The starting design was a 63-residue minibinder directed against a DUF3833 family protein from Polymorphobacter sp. It lay against the target with its second and third helices and the loop that joins them. All structures and binding outcomes described here were predicted by computation, and none was measured in an experiment.

Target sequence: MRTNWGFMAALLLSGCVTPMALDGFDHAGLVLRPEQFFAGKTHGWGVLQTRGGRPSRQFEVSGEGETDAQGRFHLRQTVRWNDGSRTAREWVMTREGASGYRATLTDAKGPVTAAVRGNVFHLRYRLADPAVVMEQYLYLQADGVTVLNTGTVTAMGVPVAHLSERIVRIVPAQP

Starting design: MRRRRDDDDDTSEWRRDLYSRFGDPAARRFLEFMDKLFEDFGIDPDEDELEEIYEEYLRREEA

Structure prediction before any mutation:
Amino acid sequence: MRTNWGFMAALLLSGCVTPMALDGFDHAGLVLRPEQFFAGKTHGWGVLQTRGGRPSRQFEVSGEGETDAQGRFHLRQTVRWNDGSRTAREWVMTREGASGYRATLTDAKGPVTAAVRGNVFHLRYRLADPAVVMEQYLYLQADGVTVLNTGTVTAMGVPVAHLSERIVRIVPAQP
Amino acid sequence: MRRRRDDDDDTSEWRRDLYSRFGDPAARRFLEFMDKLFEDFGIDPDEDELEEIYEEYLRREEA
Repeated sequence: MRTNWGFMAALLLSGCVTPMALDGFDHAGLVLRPEQFFAGKTHGWGVLQTRGGRPSRQFEVSGEGETDAQGRFHLRQTVRWNDGSRTAREWVMTREGASGYRATLTDAKGPVTAAVRGNVFHLRYRLADPAVVMEQYLYLQADGVTVLNTGTVTAMGVPVAHLSERIVRIVPAQP
Repeated sequence: MRRRRDDDDDTSEWRRDLYSRFGDPAARRFLEFMDKLFEDFGIDPDEDELEEIYEEYLRREEA
């Protein structure tokens, strides 16, 4: 019995909770800060899937981020859907304490939850009343220039969509 | 022969329940919510998902 209990405790400790988490190579180099990663130009490619995993829509996101004179980070995004339609939105974020952010999003209803834990940036916000909620986890990759973004949309607490997106920093060509 | 009538009446039971409540403010708000979900966010739930959302919506509205 002691072997089984110790094995279960070891499994819980290993967790497999954060596959890209701090694995000991460079903790200082693998911290996702949205105001650093999204500064300048970024571009993302993503899909929306139904709850069952079937593709429903494709999208691209062009981002432009900059910090203002008051130290607030602004990220303007243009989302381009596969039907040709476009939506625009803006994040405003300010670091608040060790891991938290004060954040707003143009069309969000009510508060935005925003926090960093190592290489992961967690977001949760209401897209629409009464209860269309987006929850996202963004994972900085070891190359420092790629983020993988996963999200779930719930409507009235029922999962109705999942998103997956790859976001890269766009480095301007230099002579 | 009755196959044809069954095929013509393929409206799901939750939709028929919703329509039977025509004039109910909760039913109208649900229809508007579904239209918003598709038009504003490009989310198009399947019939099983819509049934779950409808039942949850009714539970919340009538609690």

From binder helix 2, F33 rested on target P130, V132, A155 and M156, with L37 against target V132 and F41 against target L127 and A128. In the binder loop, I43 met target V153, V160 and A161, and P45 also touched V160. Helix 3 placed I53 on target A155, M156 and V158, while E56, Y57 and R60 gathered around target M156. Beside this largely nonpolar surface, binder E49 and E52 formed salt bridges with target R51.

Each design was made from, and compared with, the baseline, meaning the best design up to that point. Substitutions always refer to the binder.

## Design 1: I53D

I53, in helix 3, had lain against target A155, M156 and V158. Replacing it with aspartate gave a large predicted loss, and the starting design remained the baseline. The variant could not be placed on the target with confidence. Aspartate probably removed useful nonpolar surface and brought a charge to a patch with no side chain to compensate it.

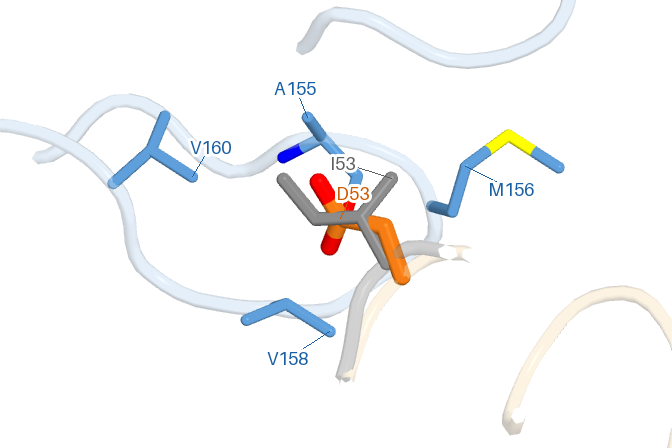
I53D superimposed on the baseline pose near target A155, M156, V158 and V160, with the old side chain in gray, the new one in orange and target residues in blue. Each close-up shows one of several predicted models, with close polar atoms joined by dashes; the text follows the consensus of the predictions, so the two can differ.

## Design 2: G42A/E52D

G42, in the loop, had only grazed target R57, whereas E52, in helix 3, had paired with target R51 and leaned on target V158. Computed binding went down, and neither substitution was kept. No reliable pose emerged. Aspartate retains the charge of glutamate but has less reach and favors helices less, while alanine restricts a loop more than glycine does. Either change could have been responsible.

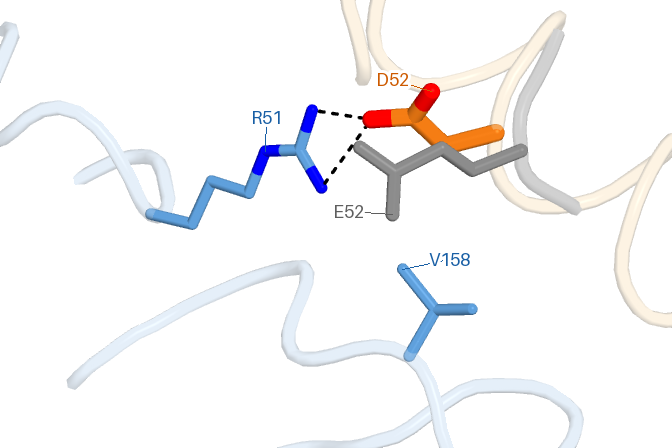
E52D beside target R51 and V158.

## Design 3: R60W

R60, near the end of helix 3, had touched target M156. Tryptophan here was expected to hurt and was not retained.

W60 reached target P130 as well as M156, but the rest of the helix fared less well. Binder I53 lost contact with target A155 and M156, and binder E49 exchanged its salt bridge with target R51 for a hydrogen bond to the backbone of target G52. The bulky indole may have shifted helix 3, adding contact at its end at the expense of its middle.

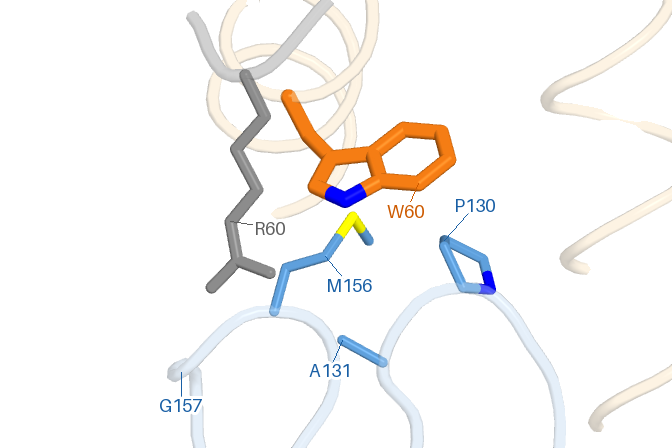
R60W with target P130, A131, M156 and G157.

## Design 4: Y57E

The helix 3 residue Y57 had been in contact with target M156. With glutamate in its place, computed binding fell sharply, so the baseline stood. The model found no dependable arrangement of the complex. An aromatic ring suits the flexible, sulfur-containing side chain of methionine, and a carboxylate was probably a poor replacement. The ring may also have supported the binder's own fold.

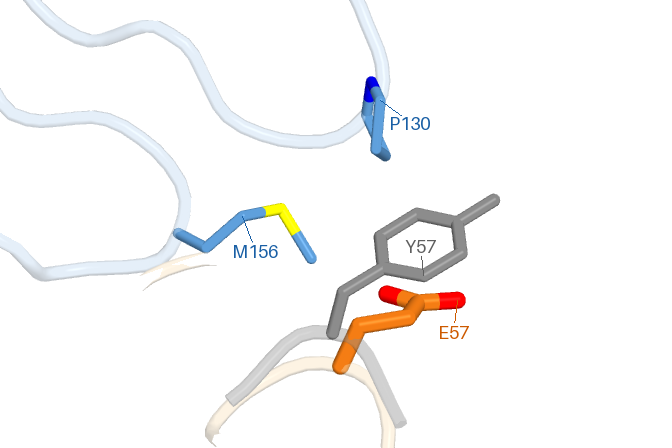
Y57E, overlaid on the baseline pose, next to target P130 and M156.

## Design 5: E49H/I53Y

Both positions lay in helix 3, where E49 had formed a salt bridge with target R51 and I53 had covered target A155, M156 and V158. The result was a large predicted loss, and the pair was discarded. The binder's position became uncertain. Histidine would have given up the negative charge facing the arginine, and tyrosine may have been too large for the isoleucine site, but their effects could not be separated.

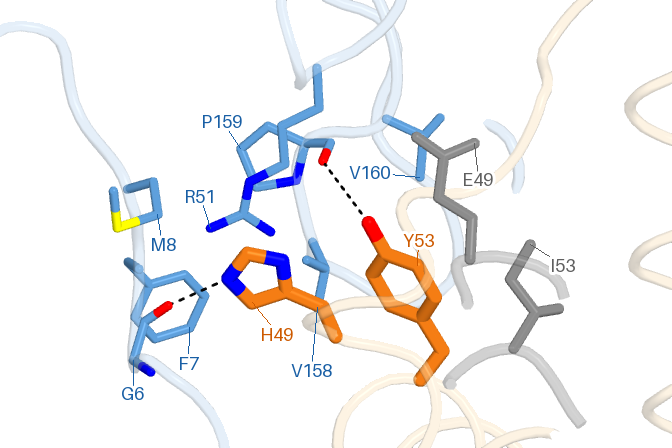
E49H/I53Y with target G6, F7, M8, R51, V158, P159 and V160.

## Design 6: E56W/R60F

E56 and R60, one helical turn apart, had both touched target M156. Making both aromatic was expected to hurt, and the baseline did not change. There was no trustworthy pose from which to read contacts. Although methionine often packs well with rings, these bulky neighbors may have crowded the site or cost the helix favorable interactions between its charged side chains.

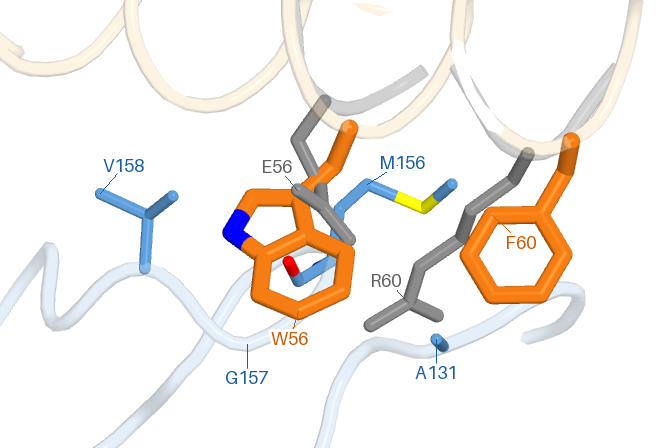
E56W/R60F laid onto the baseline pose near target A131, M156, G157 and V158.

## Design 7: E52Y

This substitution exchanged the helix 3 glutamate that contacted target R51 and V158 for tyrosine. A predicted loss followed, and E52 stayed. In principle, tyrosine can stack against arginine and cover valine, but the variant had no well-defined placement to support either interaction. Its rigid ring may have fitted this position less readily than a flexible chain.

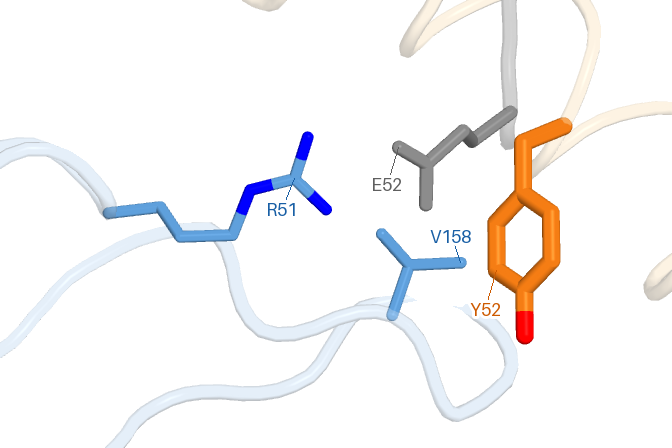
E52Y superimposed on the baseline pose beside target R51 and V158.

## Design 8: E52A/R60S

These substitutions shortened two helix 3 side chains, E52 against target R51 and V158, and R60 against target M156. Computed binding dropped, and the design was set aside. The predicted placement was again unreliable. Alanine and serine would both have offered less surface to the target, a plausible cause that could not be assigned to either one.

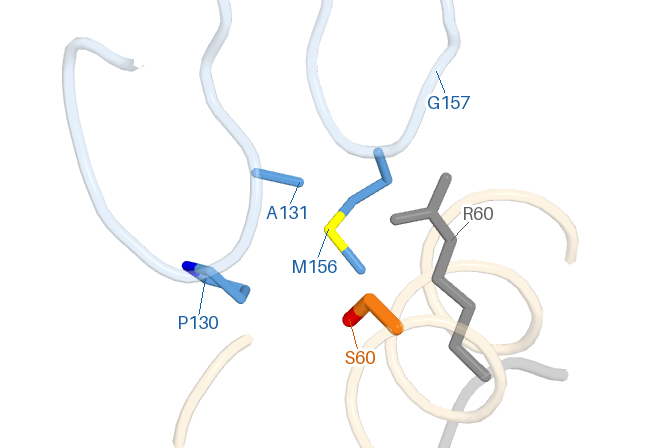
R60S, overlaid on the baseline pose, with target P130, A131, M156 and G157.

## Design 9: F41G

F41, at the end of helix 2, had rested on target L127 and A128. Glycine was expected to hurt severely, and phenylalanine was retained. No convincing pose was obtained. Removing the side chain presumably left this nonpolar patch uncovered, and the flexibility of glycine may also have loosened the helix.

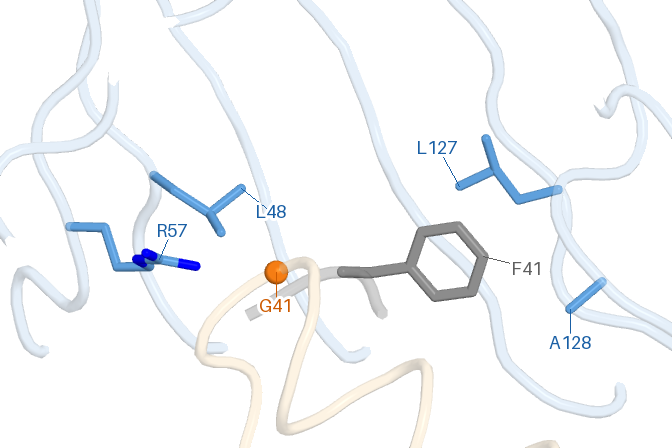
F41G with target L48, R57, L127 and A128.

## Design 10: F41K

The phenylalanine that contacted target L127 and A128 was next changed to lysine. This produced a predicted loss, leaving the baseline as it was. The complex could not be modelled with confidence. The loss was smaller than with glycine, perhaps because the hydrocarbon stem of lysine preserved some nonpolar surface or helical character.

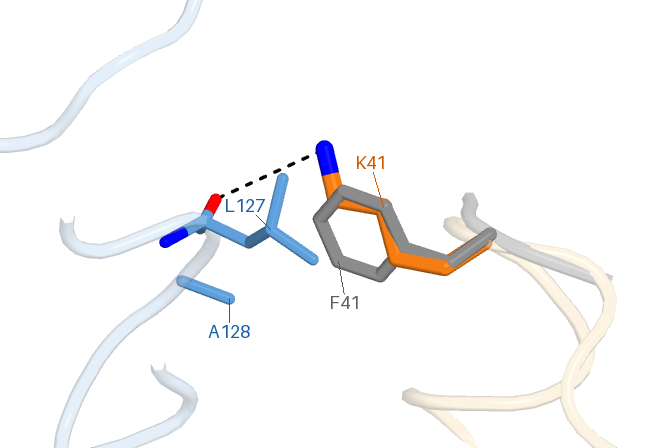
F41K next to target L127 and A128.

## Design 11: F41R

Arginine was also tried in place of F41, opposite target L127 and A128. Computed binding went down, and the substitution was dropped. Its pose was likewise uncertain. Taken together, the substitutions at this position suggested that the patch favored a large nonpolar side chain, for which a long charged one was no substitute.

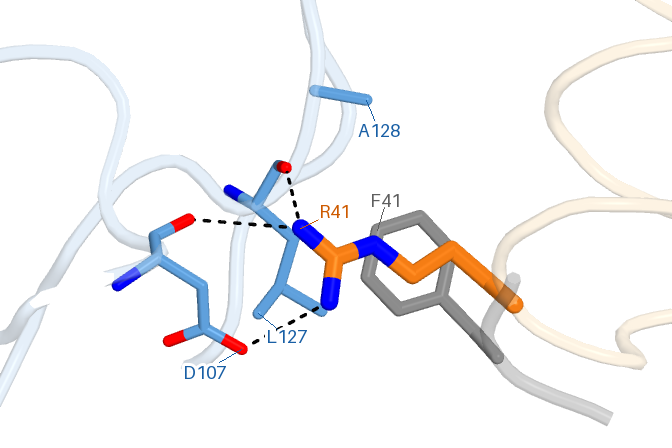
F41R with target D107, L127 and A128.

## Design 12: G42N/E49D

G42 in the loop had made only faint contact with target R57, and E49 in helix 3 had paired with target R51. Computed binding was essentially unchanged, so the starting design continued as the baseline.

N42 formed a hydrogen bond with target R57 and lay against both it and target W81. D49 kept the packing and salt bridge with target R51. The shorter acid thus appeared able to serve the same role, and glycine was not indispensable in the loop. The added contacts brought no net benefit, although opposing effects of the two substitutions could not be excluded.

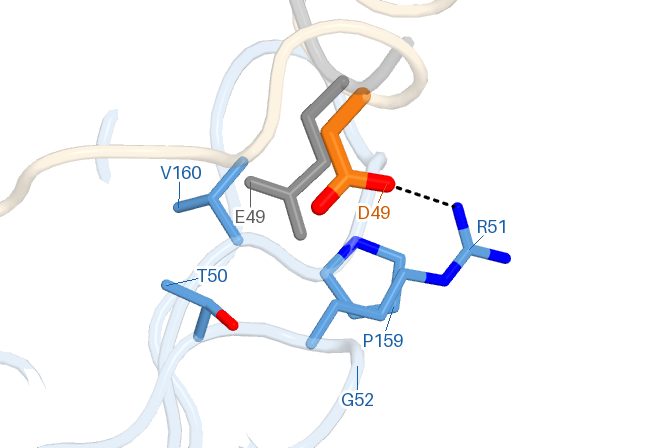
E49D with target T50, R51, G52, P159 and V160.

## Design 13: E52R

This substitution reversed the charge of E52, which had formed a salt bridge with target R51 and touched target V158. It gave a predicted gain and became the new baseline.

R52 kept the contact with target V158 but gave up the salt bridge. New contacts appeared elsewhere: the backbone of binder F41 accepted a hydrogen bond from target R57, binder I43 reached target T50, and binder D46 came against target R51, with which it formed a salt bridge. The target arginine may have been freed to pair with the loop, letting that region settle closer. Removing the acid was probably not sufficient, since tyrosine alone and alanine with R60S had both given predicted losses. The contacts did not fully explain why arginine differed.

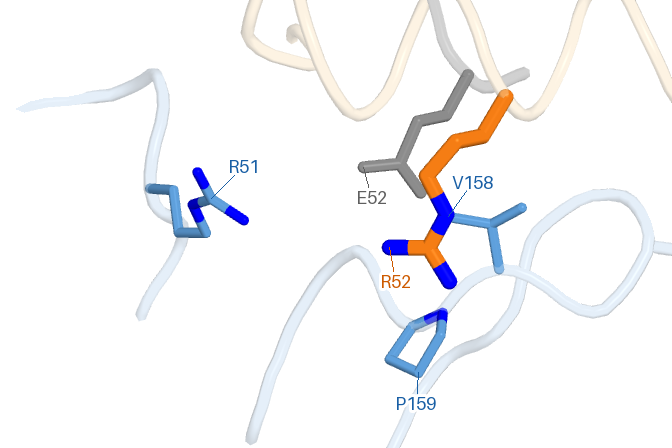
E52R with target R51, V158 and P159.

## Design 14: D46T

In the new baseline, the loop residue D46 had lain against target R51 and formed a salt bridge with it. Threonine was expected to make little difference and was not adopted.

T46 still touched target R51, without the charge pairing. Binder P45 gained contact with target V160, while binder F41 lost target V132 and binder E49 lost its packing against target R51 and V160. The D46 salt bridge therefore seemed dispensable, and was unlikely to account by itself for the predicted benefit of E52R.

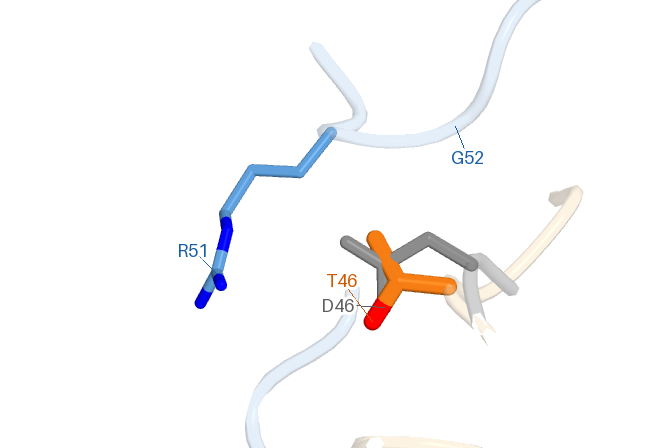
D46T beside target R51 and G52.

## Design 15: F33K/D44Y

F33, in helix 2, had spanned target D129, P130, V132, A155 and M156, while D44, in the loop, had just brushed target G52. Computed binding declined, and the E52R baseline was kept.

K33 made no persistent contact with the target, and Y44 only grazed target T50. The interface rearranged, with binder L37 reaching target A128, binder F38 reaching target A155, and the backbone of binder G42 hydrogen bonding to target S56. Meanwhile, binder F41 lost its hydrogen bond to target R57 and its contact with V132, and binder I43 left target T50. Removal of the broadly packed phenylalanine was the likelier cause, though neither substitution was tested alone.

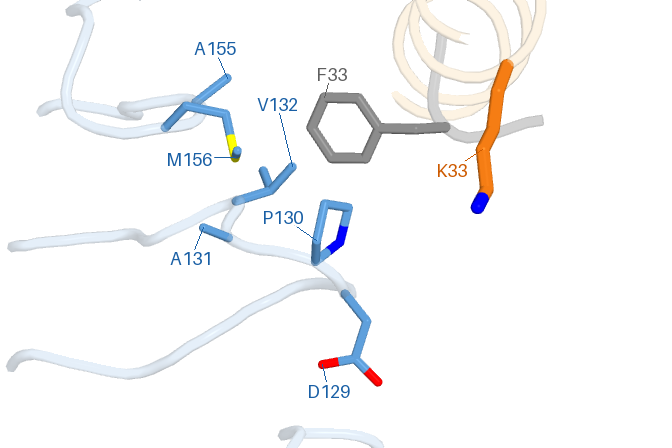
F33K with target D129, P130, A131, V132, A155 and M156.

## Design 16: E49Q/I53A

In the baseline, helix 3 had placed E49 against target R51, V158 and V160, and I53 against target A155, M156 and V158. The pair of substitutions was expected to hurt and was not carried forward.

Q49 preserved the packing of the glutamate and added a hydrogen bond to the backbone of target P159, but A53 scarcely reached the residues that isoleucine had covered. Binder P45 gained target V160, and binder F41 lost target V132. An underfilled site at position 53 was a reasonable explanation, consistent with the earlier designs there, although the loss of charge at position 49 may have contributed.

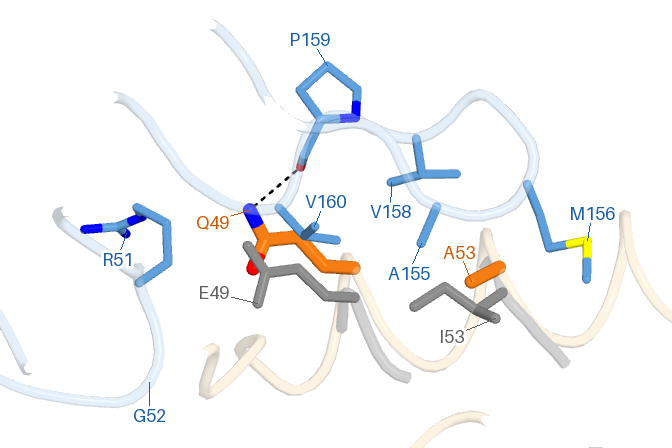
E49Q/I53A with target R51, G52, A155, M156, V158, P159 and V160.

## Design 17: E56N/R60Y

E56 and R60 had both rested on target M156 from the far end of helix 3. With asparagine and tyrosine in their places, computed binding went up, and both joined E52R in the baseline.

N56 formed a hydrogen bond to the backbone of target M156, and Y60 lay against target P130 and M156. Binder Y57 also reached target P130, and binder P45 met target V160. Tryptophan at position 60 had touched the same residues as Y60 yet gave a predicted loss, as did phenylalanine paired with E56W, so a ring alone was evidently not enough. A moderately sized ring beside a small polar residue may have fitted without displacing I53. Neither substitution could be credited individually.

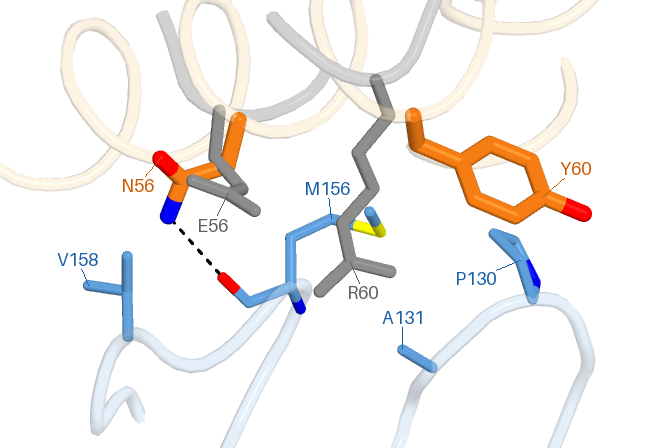
E56N/R60Y with target P130, A131, M156 and V158.

## Design 18: A26L

A26, early in helix 2, had made no sustained contact with the target. Leucine left computed binding about the same and was not taken up. L26 also stayed clear of the target, and the only new contact was packing between binder N56 and target M156. The added nonpolar surface presumably lay too far from the interface to matter.

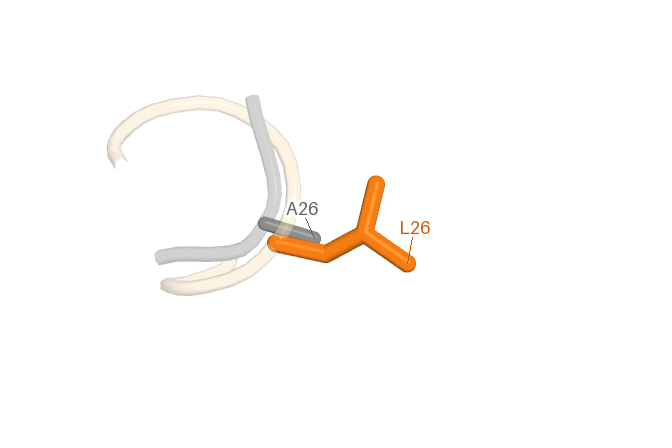
A26L, with no target residue close enough to be drawn.

## Final design and target preferences

The best design was design 17, which carried E52R/E56N/R60Y. It showed a large predicted gain over the starting design, and its interface was modelled with confidence.

Final design: MRRRRDDDDDTSEWRRDLYSRFGDPAARRFLEFMDKLFEDFGIDPDEDELERIYENYLRYEEA

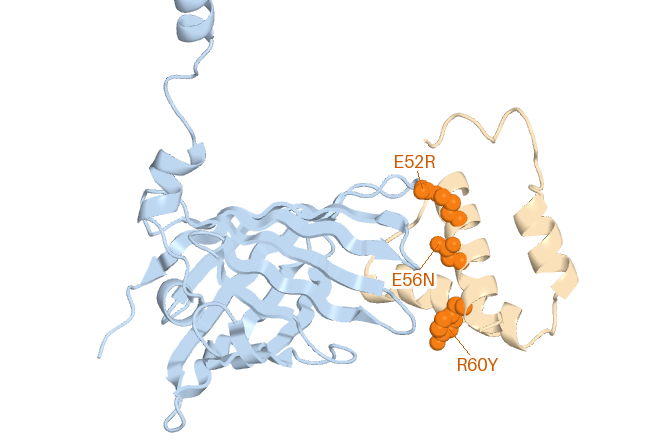
The final complex, with the target in pale blue, the binder in pale orange and the side chains that differ from the starting design as orange spheres.

The predictions favored a binder that covered the target's nonpolar strands and adjoining loops with well-fitted hydrophobic side chains. The clearest preferences were for binder F41 on target L127, A128 and V132, I53 on target A155, M156 and V158, and Y57 on target P130 and M156. Binder F33 appeared to belong with them, on the evidence of a paired substitution. Binder L37, I43 and P45 extended this surface but were never varied.

At the edges, the predictions favored arginine at binder position 52, against target V158, despite its closeness to the like charge of target R51. That target arginine paired with binder D46 and E49, although threonine at 46 was tolerated, as was aspartate at 49 alongside G42N. Near target P130 and M156, the preferred combination was a small hydrogen-bonding residue, N56, with the aromatic Y60.

The changes to avoid, according to the predictions, were charged or very small residues at the central nonpolar positions, and probably excess bulk at binder positions 53, 56 and 60. Extra contacts offered little when they came at the cost of the central packing.